# Editing a minibinder against a Mycobacteriales HhH-GPD family protein

The target was an HhH-GPD family protein from Mycobacteriales.

Target sequence: MVPSDEVQLLLDHVRTTGIEPRESARGWQHMGAIICDAALQRQAKYKTHVRPRVVRLIKRWPDAGTLSGFRRRMADESISDTLAWRGPQKLAVIAALTKAFDEAGVDRVADLANTLADEDRGLELRRALRRIAYVGPKTVDYIAVLAGSAEHVAVDMHIKGFAREAGVSYWNDYSRVSQLVKETAEAGGWSTGALDAAIWSYMSERKKV

Starting binder sequence: QLTEDEIDAIDNFRELYEDLTDLYNALKSIAHSGSFGVISEEDIEEFKKLAKNVKQSWKFLKKALKKLAKQ

Every structure and effect on binding described here came from a structure prediction model, so each is a presumably sensible estimate rather than a measurement.

## Trial 1

The edit changed binder histidine 32 to serine, at a first-helix position with no stable target contact. The variant ranked higher than the starting design and became the baseline. Ser32 only grazed the target's Asn172, which did little to explain the gain. A small polar side chain may simply have fitted the edge of the interface more easily than a ring.

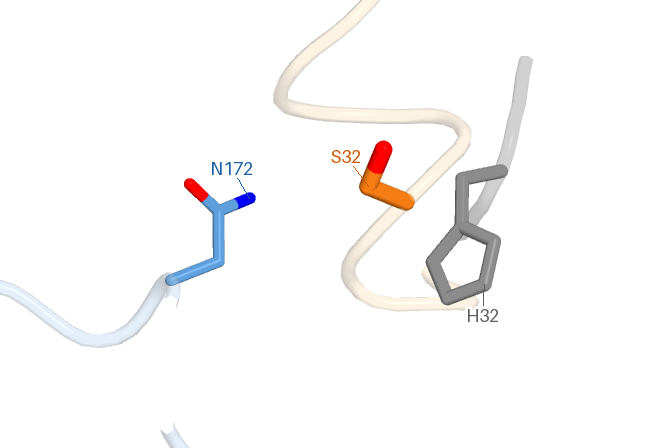
Binder histidine 32 to serine near target Asn172, with the old side chain in gray, the new one in orange and the target's residues in blue. In every panel, a dashed line is a polar contact in that particular model; some don't hold up in repeat predictions, and the text doesn't count them.

## Trial 2

Three binder edits came together: glutamate 4 to lysine and threonine 21 to leucine in the first helix, and phenylalanine 60 to tryptophan in the second. Glu4 had formed a salt bridge with the target's Arg86, while Thr21 had rested against target Gln43 and Phe60 against target Pro88.

Predicted affinity was about the same, and the baseline stayed. Lys4 bridged to the target's Asp81 but also lay against its positively charged Arg86, so attraction and repulsion may have offset each other. Leu21 and Trp60 kept their predecessors' partners.

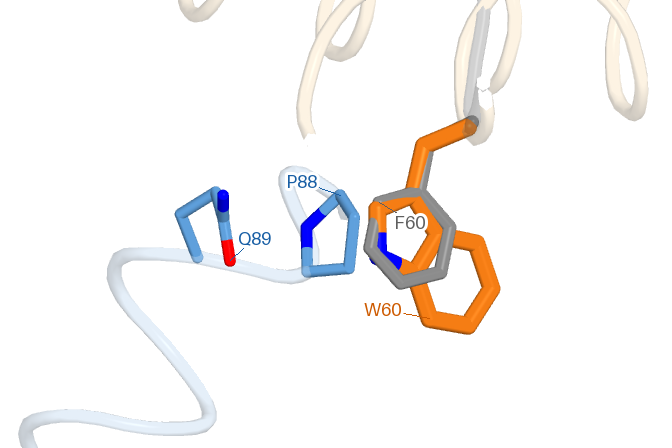
Binder phenylalanine 60 to tryptophan, with target Pro88 and Gln89.

## Trial 3

The edit was glutamate 18 to aspartate, midway along the binder's first helix. Glu18 had made salt bridges with the target's Arg42 and Lys90 and leaned on its Gln43.

The result was a large predicted loss, and the edit was dropped. Asp18 still reached target Lys90 and Gln43, but its link to Arg42 became a backbone hydrogen bond, and the binder's Arg14 came away from target His49. Aspartate carries the same charge on a side chain one carbon shorter, so this position probably needed glutamate's reach to pair with both basic residues.

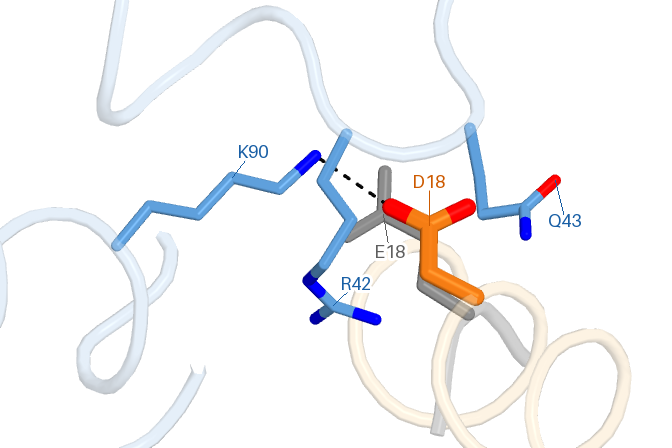
Binder glutamate 18 to aspartate, with target Arg42, Gln43 and Lys90.

## Trial 4

Glutamate 4 to lysine was tried alone, reversing the charge of a binder residue that had paired with the target's Arg86. The ranking hardly moved, so the baseline held. Lys4 lay against that arginine despite their like charges, this time without a bridge to target Asp81. The original salt bridge apparently contributed little, as is common for ion pairs near a helix end where water competes for both partners.

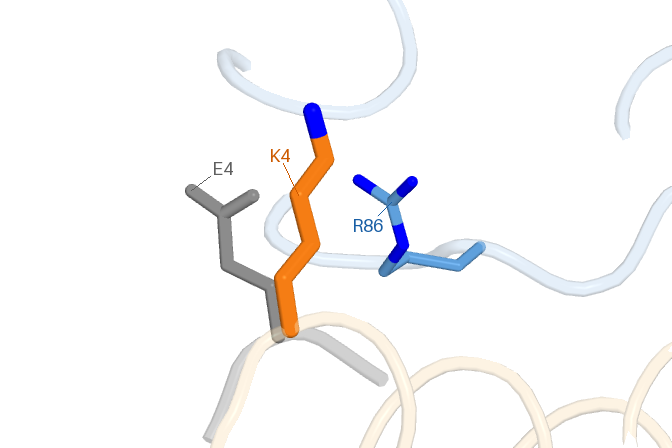
Binder glutamate 4 to lysine beside target Arg86.

## Trial 5

This trial changed the binder's glutamate 4 to histidine, aspartate 8 to serine and glutamine 56 to alanine. Both acids had contacted the target's Arg86, Glu4 through a salt bridge, while Gln56 in the second helix had just brushed target Gln89.

By the model, the variant was about as likely to bind as the baseline, and it was not adopted. His4 hydrogen-bonded to target Arg86, Ser8 still sat against it, and Ala56 remained marginal. Neutral polar side chains seemed adequate company for this arginine, perhaps because the binder's Asp11 still offered negative charge nearby.

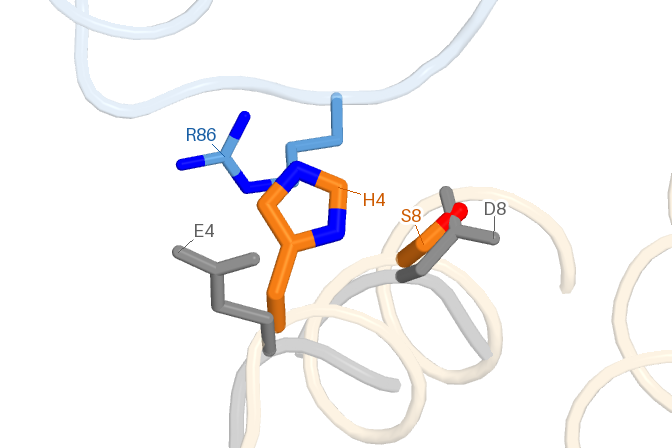
Binder glutamate 4 to histidine and aspartate 8 to serine, with target Arg86.

## Trial 6

The binder edits were phenylalanine 13 to leucine, aspartate 19 to serine and phenylalanine 60 to tryptophan. Phe13 had no lasting target contact, and Phe60 had rested on target Pro88. Asp19, in the first helix, had formed a salt bridge with the target's Arg42 and lain against its Tyr134, with a hydrogen bond to it.

The combination ranked lower and was discarded. Ser19 only skimmed the target, and binder Glu18 also lost its bridge to Arg42. Leu13 stayed out of contact, while Trp60 spread onto target Gln89 and Tyr134. The binder's Glu15 gained a backbone hydrogen bond to target Gln89, and its Glu46 and Lys49 engaged target Arg130. These additions plausibly failed to repay the lost pairing with Arg42, although no edit was isolated.

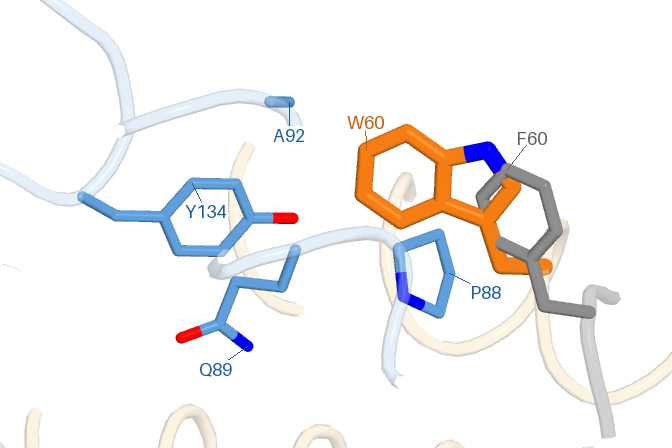
Binder phenylalanine 60 to tryptophan, with target Pro88, Gln89, Ala92 and Tyr134.

## Trial 7

Serine 29 to glutamate altered a residue late in the binder's first helix that had lightly touched the target's Asn172. There was no clear predicted gain or loss, and Ser29 stayed. Glu29 formed a salt bridge with target Lys160, but at the rim of the interface that attraction may barely have covered the cost of ordering two flexible, well-hydrated side chains.

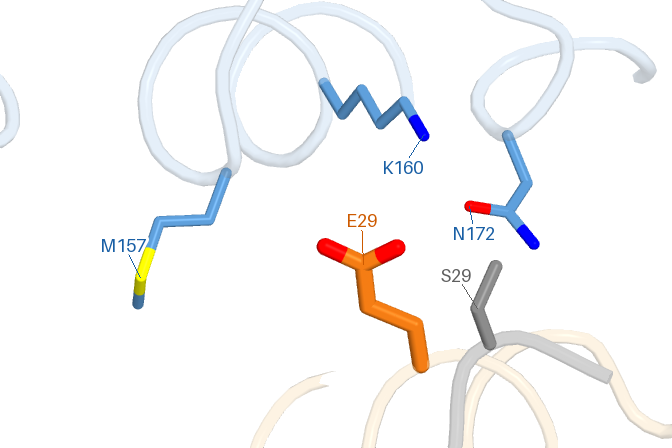
Binder serine 29 to glutamate, with target Met157, Lys160 and Asn172.

## Trial 8

The binder's first helix received glutamate 4 to lysine, asparagine 12 to serine and threonine 21 to leucine. The old residues had contacted the target's Arg86, Pro88 and Gln43, respectively.

Predicted affinity was higher, and all three edits joined Ser32 in the new baseline. Lys4 bridged to target Asp81 and made a backbone hydrogen bond to target Arg86, while still lying close to that arginine's positive charge. Ser12 only grazed target Pro88, and Leu21 rested on target Gln43.

Lys4 had been neutral alone, and also alongside Leu21 and Trp60. A smaller residue at position 12 may have let the helix settle against the target loop, but Ser12 was never tested alone, so the gain belonged to the combination.

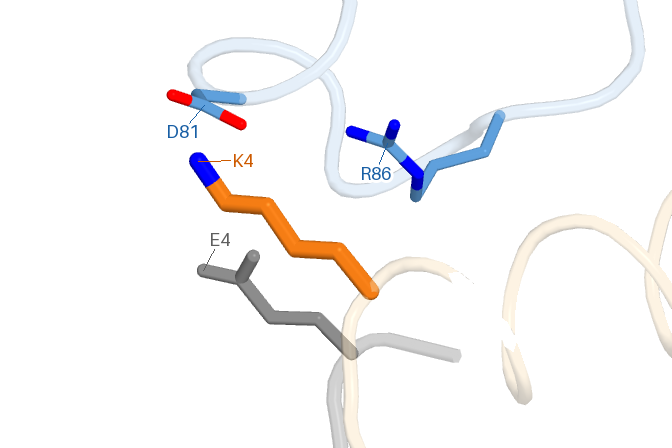
Binder glutamate 4 to lysine, with target Asp81 and Arg86.

## Trial 9

This trial combined binder alanine 9 to valine, serine 29 to glutamate and phenylalanine 60 to tryptophan. In the new baseline, neither Ala9 nor Ser29 had a regular target partner, and Phe60 had covered the target's Pro88 and Gln89.

The model judged the variant less likely to bind, and it was set aside. Val9 remained out of contact, Trp60 kept the same partners, and Glu29 engaged target Lys160 and Asn172. Binder Asp19 and Ser57 gained hydrogen bonds to target Gln89, but binder Glu18 lost its bridge to target Arg42. A shift in pose may have traded a central interaction for less useful ones, though the responsible edit was unclear.

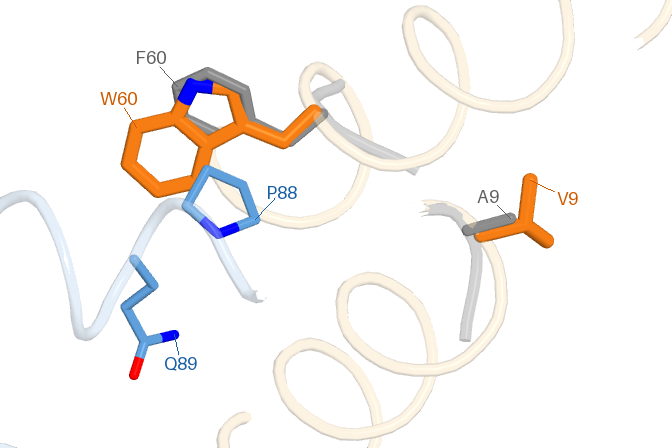
Binder phenylalanine 60 to tryptophan and alanine 9 to valine, with target Pro88 and Gln89 and the old binder superimposed on the new pose.

## Trial 10

The binder edits were aspartate 19 to serine, serine 33 to leucine and leucine 65 to isoleucine. Only Asp19 had consistently touched the target, at Arg42 and Tyr134.

The variant ranked far lower, leaving the baseline in place. Ser19 hydrogen-bonded to target Gln89 instead, and binder Glu18 again lost its bridge to target Arg42. Binder Glu15 added a backbone hydrogen bond to Gln89, while binder Lys49 bonded to the backbone of target Arg130, bringing like charges together. Leu33 and Ile65 made no stable contact. Losing the acid at position 19 was the likeliest cause, although the other edits could have affected the binder's fold.

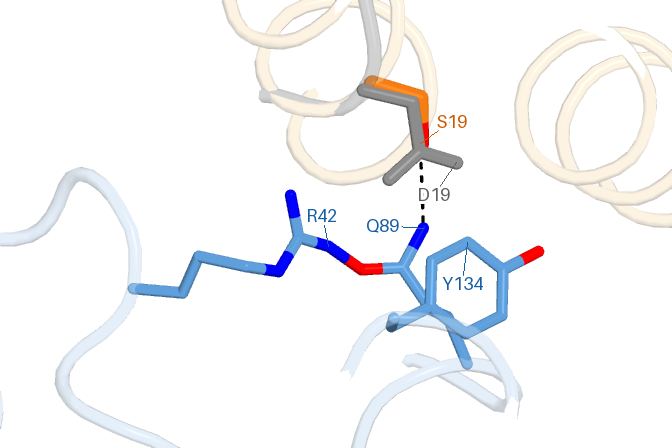
Binder aspartate 19 to serine, with target Arg42, Gln89 and Tyr134 and the old binder overlaid on the new pose.

## Trial 11

Isoleucine 7 to glutamate accompanied aspartate 19 to serine and phenylalanine 60 to tryptophan in the binder. Ile7 had lain along the target's Arg86, Asp19 had held its Arg42 and Tyr134, and Phe60 had met its Pro88 and Gln89.

A predicted loss followed, and nothing was carried forward. Glu7 stayed against target Arg86, Ser19 turned to target Gln89, and Trp60 extended to target Ala92 and Tyr134. Backbone hydrogen bonds appeared elsewhere, but the salt bridges from binder Lys4 to target Asp81 and from binder Glu18 to target Arg42 disappeared. Every Ser19 variant had now ranked lower, suggesting that a neutral hydroxyl could not replace the carboxylate beside Arg42.

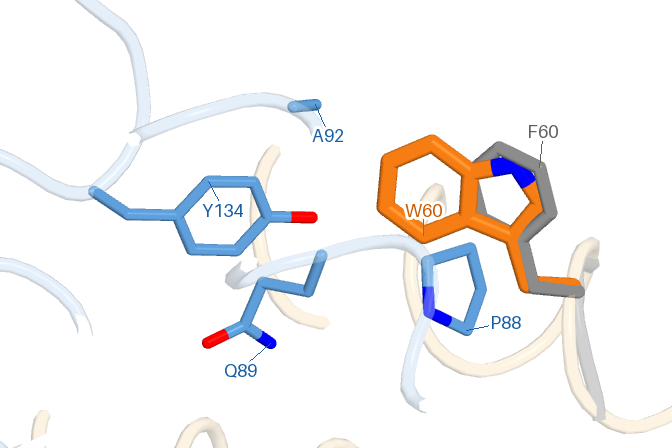
Binder phenylalanine 60 to tryptophan, with target Pro88, Gln89, Ala92 and Tyr134 and the old binder aligned to the new pose.

## Trial 12

Binder serine 29 to glutamate was tried alone on the current baseline, where Ser29 had no dependable target contact. Predicted affinity was essentially unchanged, and the edit was not kept. Glu29 found no stable partner either, which supported the inference that its earlier bridge to the target's Lys160 had been incidental.

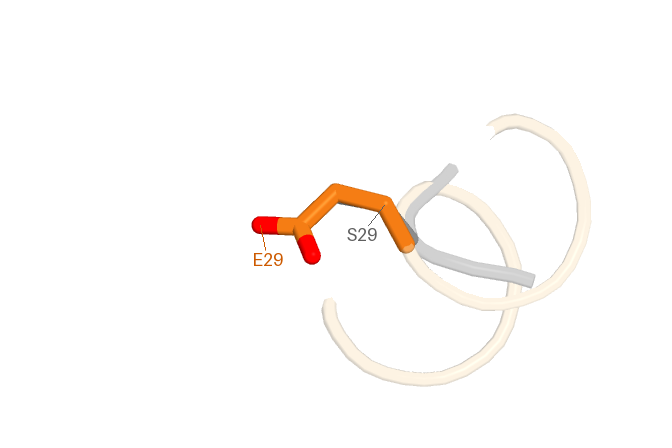
Binder serine 29 to glutamate, with no target residue near enough to draw.

## Trial 13

This trial changed the binder's aspartate 19 to isoleucine, leucine 21 to glutamate and serine 57 to alanine. Asp19 had engaged the target's Arg42 and Tyr134, and Leu21 its Gln43. Ser57, in the second helix, had faintly touched target Gln89 and Tyr134.

By the model, the variant was far less likely to bind, and it was rejected. It could not be placed reliably on the target, so its contacts were unknown. Isoleucine offers neither charge nor side-chain hydrogen bonds and probably suited target Arg42 poorly, though the other edits may have contributed.

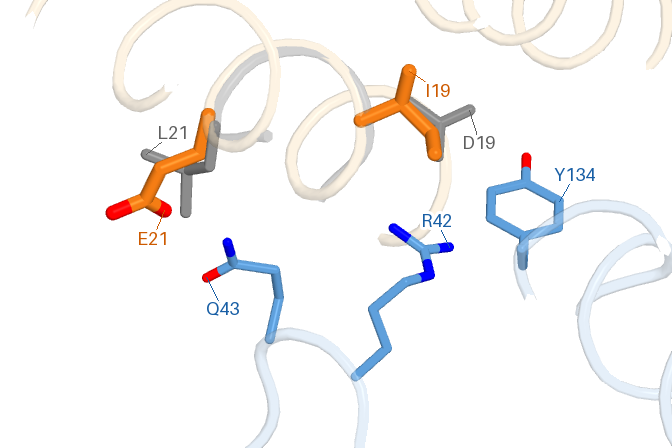
Binder aspartate 19 to isoleucine and leucine 21 to glutamate, overlaid on the baseline pose with target Arg42, Gln43 and Tyr134.

## Trial 14

The binder edits were lysine 4 to glutamate, glutamate 18 to asparagine and aspartate 19 to asparagine. Lys4 had contacted the target's Asp81 and Arg86. Both acids had paired with target Arg42, with Glu18 also reaching its Lys90 and Gln43, and Asp19 its Tyr134.

Predicted affinity was far lower, and the baseline stood. No trustworthy pose emerged. Amides can hydrogen-bond but cannot form salt bridges, so neutralizing both acids was the probable cause. Glu4 seemed a weaker suspect because earlier baselines had carried it.

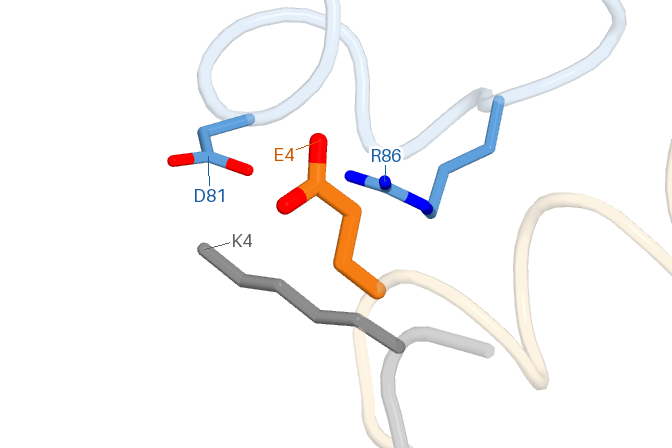
Binder lysine 4 to glutamate, superimposed on the baseline pose with target Asp81 and Arg86.

## Trial 15

Aspartate 43 to glutamine removed a charge from the binder's second helix, at a position without a consistent target contact. The variant ranked level with the baseline and was not adopted. The new glutamine also stayed clear of the target, presumably leaving the interface as it had been.

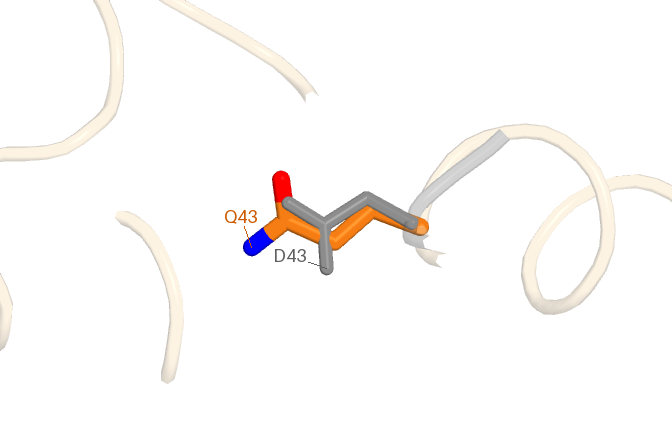
Binder aspartate 43 to glutamine, with no target residue within drawing range.

## Trial 16

The edit was glutamate 15 to lysine in the binder's first helix. Glu15 had nestled against the target's Trp85, Gly87, Pro88 and Gln89, hydrogen-bonding to Trp85 and to the backbone of Gln89 and Lys90.

This single edit brought a large predicted loss and was discarded. The model found no reliable arrangement for the complex. Glu15 had sat where a target loop entered a helix, a place where exposed backbone NH groups favor a negative acceptor. Lysine, a positive donor, presumably could not cap that helix end.

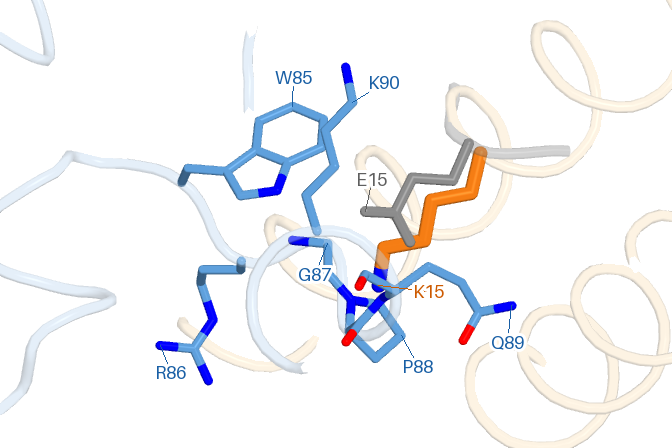
Binder glutamate 15 to lysine, placed on the baseline pose with target Trp85, Arg86, Gly87, Pro88, Gln89 and Lys90.

## Trial 17

Arginine 14 to lysine changed a residue in the binder's first helix that had hydrogen-bonded to the target's His49 and rested against both that histidine and target Trp85. The ranking stayed about the same, so Arg14 remained. Lys14 kept only the Trp85 contact, suggesting that the link to His49 was dispensable and that either long side chain could lie against the tryptophan ring.

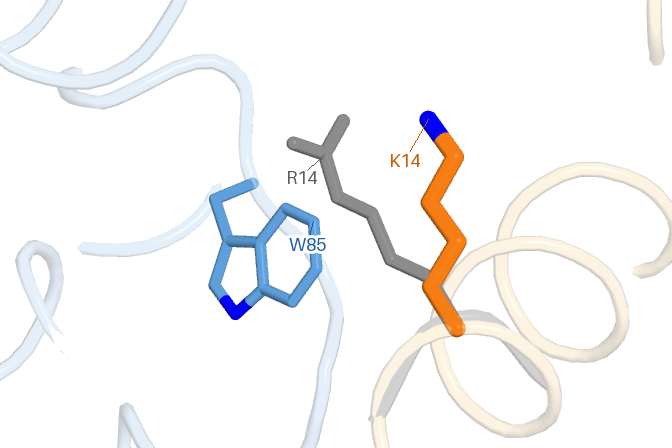
Binder arginine 14 to lysine, with target Trp85 and the old binder fitted onto the new pose.

## The best design and what the target favors

The best design came from trial 8 and ranked higher than the start, with a confidently predicted interface. It carried glutamate 4 to lysine, asparagine 12 to serine, threonine 21 to leucine and histidine 32 to serine.

Final binder sequence: QLTKDEIDAIDSFRELYEDLLDLYNALKSIASSGSFGVISEEDIEEFKKLAKNVKQSWKFLKKALKKLAKQ

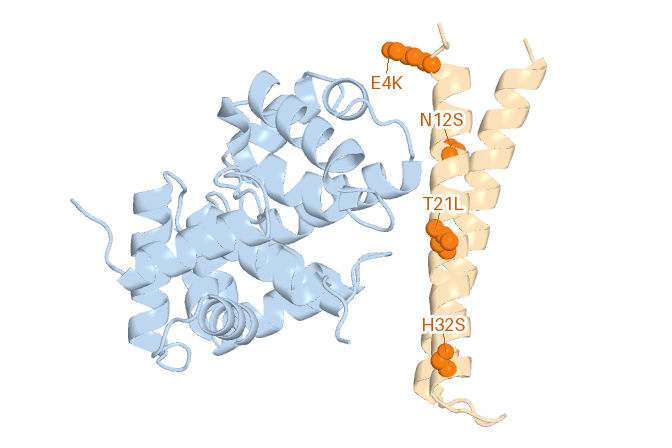
The whole final complex, with the target in pale blue, the binder in pale orange and the side chains that differ from the start as orange spheres.

Above all, the predictions favored an acidic face on the binder's first helix. Position 15 suited a glutamate accepting hydrogen bonds from the target's Trp85 and the backbone of its Gln89 and Lys90. Position 18 needed glutamate's length to span target Arg42 and Lys90, and position 19 favored aspartate against target Arg42 and Tyr134, although it was only edited in combinations. Binder Asp22 also paired with Arg42, Asp11 met target Trp85 and Arg86, and Asn53 met target Tyr134, but these three were never varied.

Around that core, the model was more tolerant. Binder position 4 accepted glutamate, lysine or histidine, and position 14 accepted arginine or lysine. Serine was favored at 32, as was the combination of Lys4, Ser12 and Leu21. Phenylalanine at 60 sufficed to cover target Pro88 and Gln89, and no variant with tryptophan there ranked higher.

The predictions argued against reversing the charge at binder position 15, shortening the acid at 18 or removing it at 19. Extra contacts at the rim never made up for weakened pairing with the target's Arg42.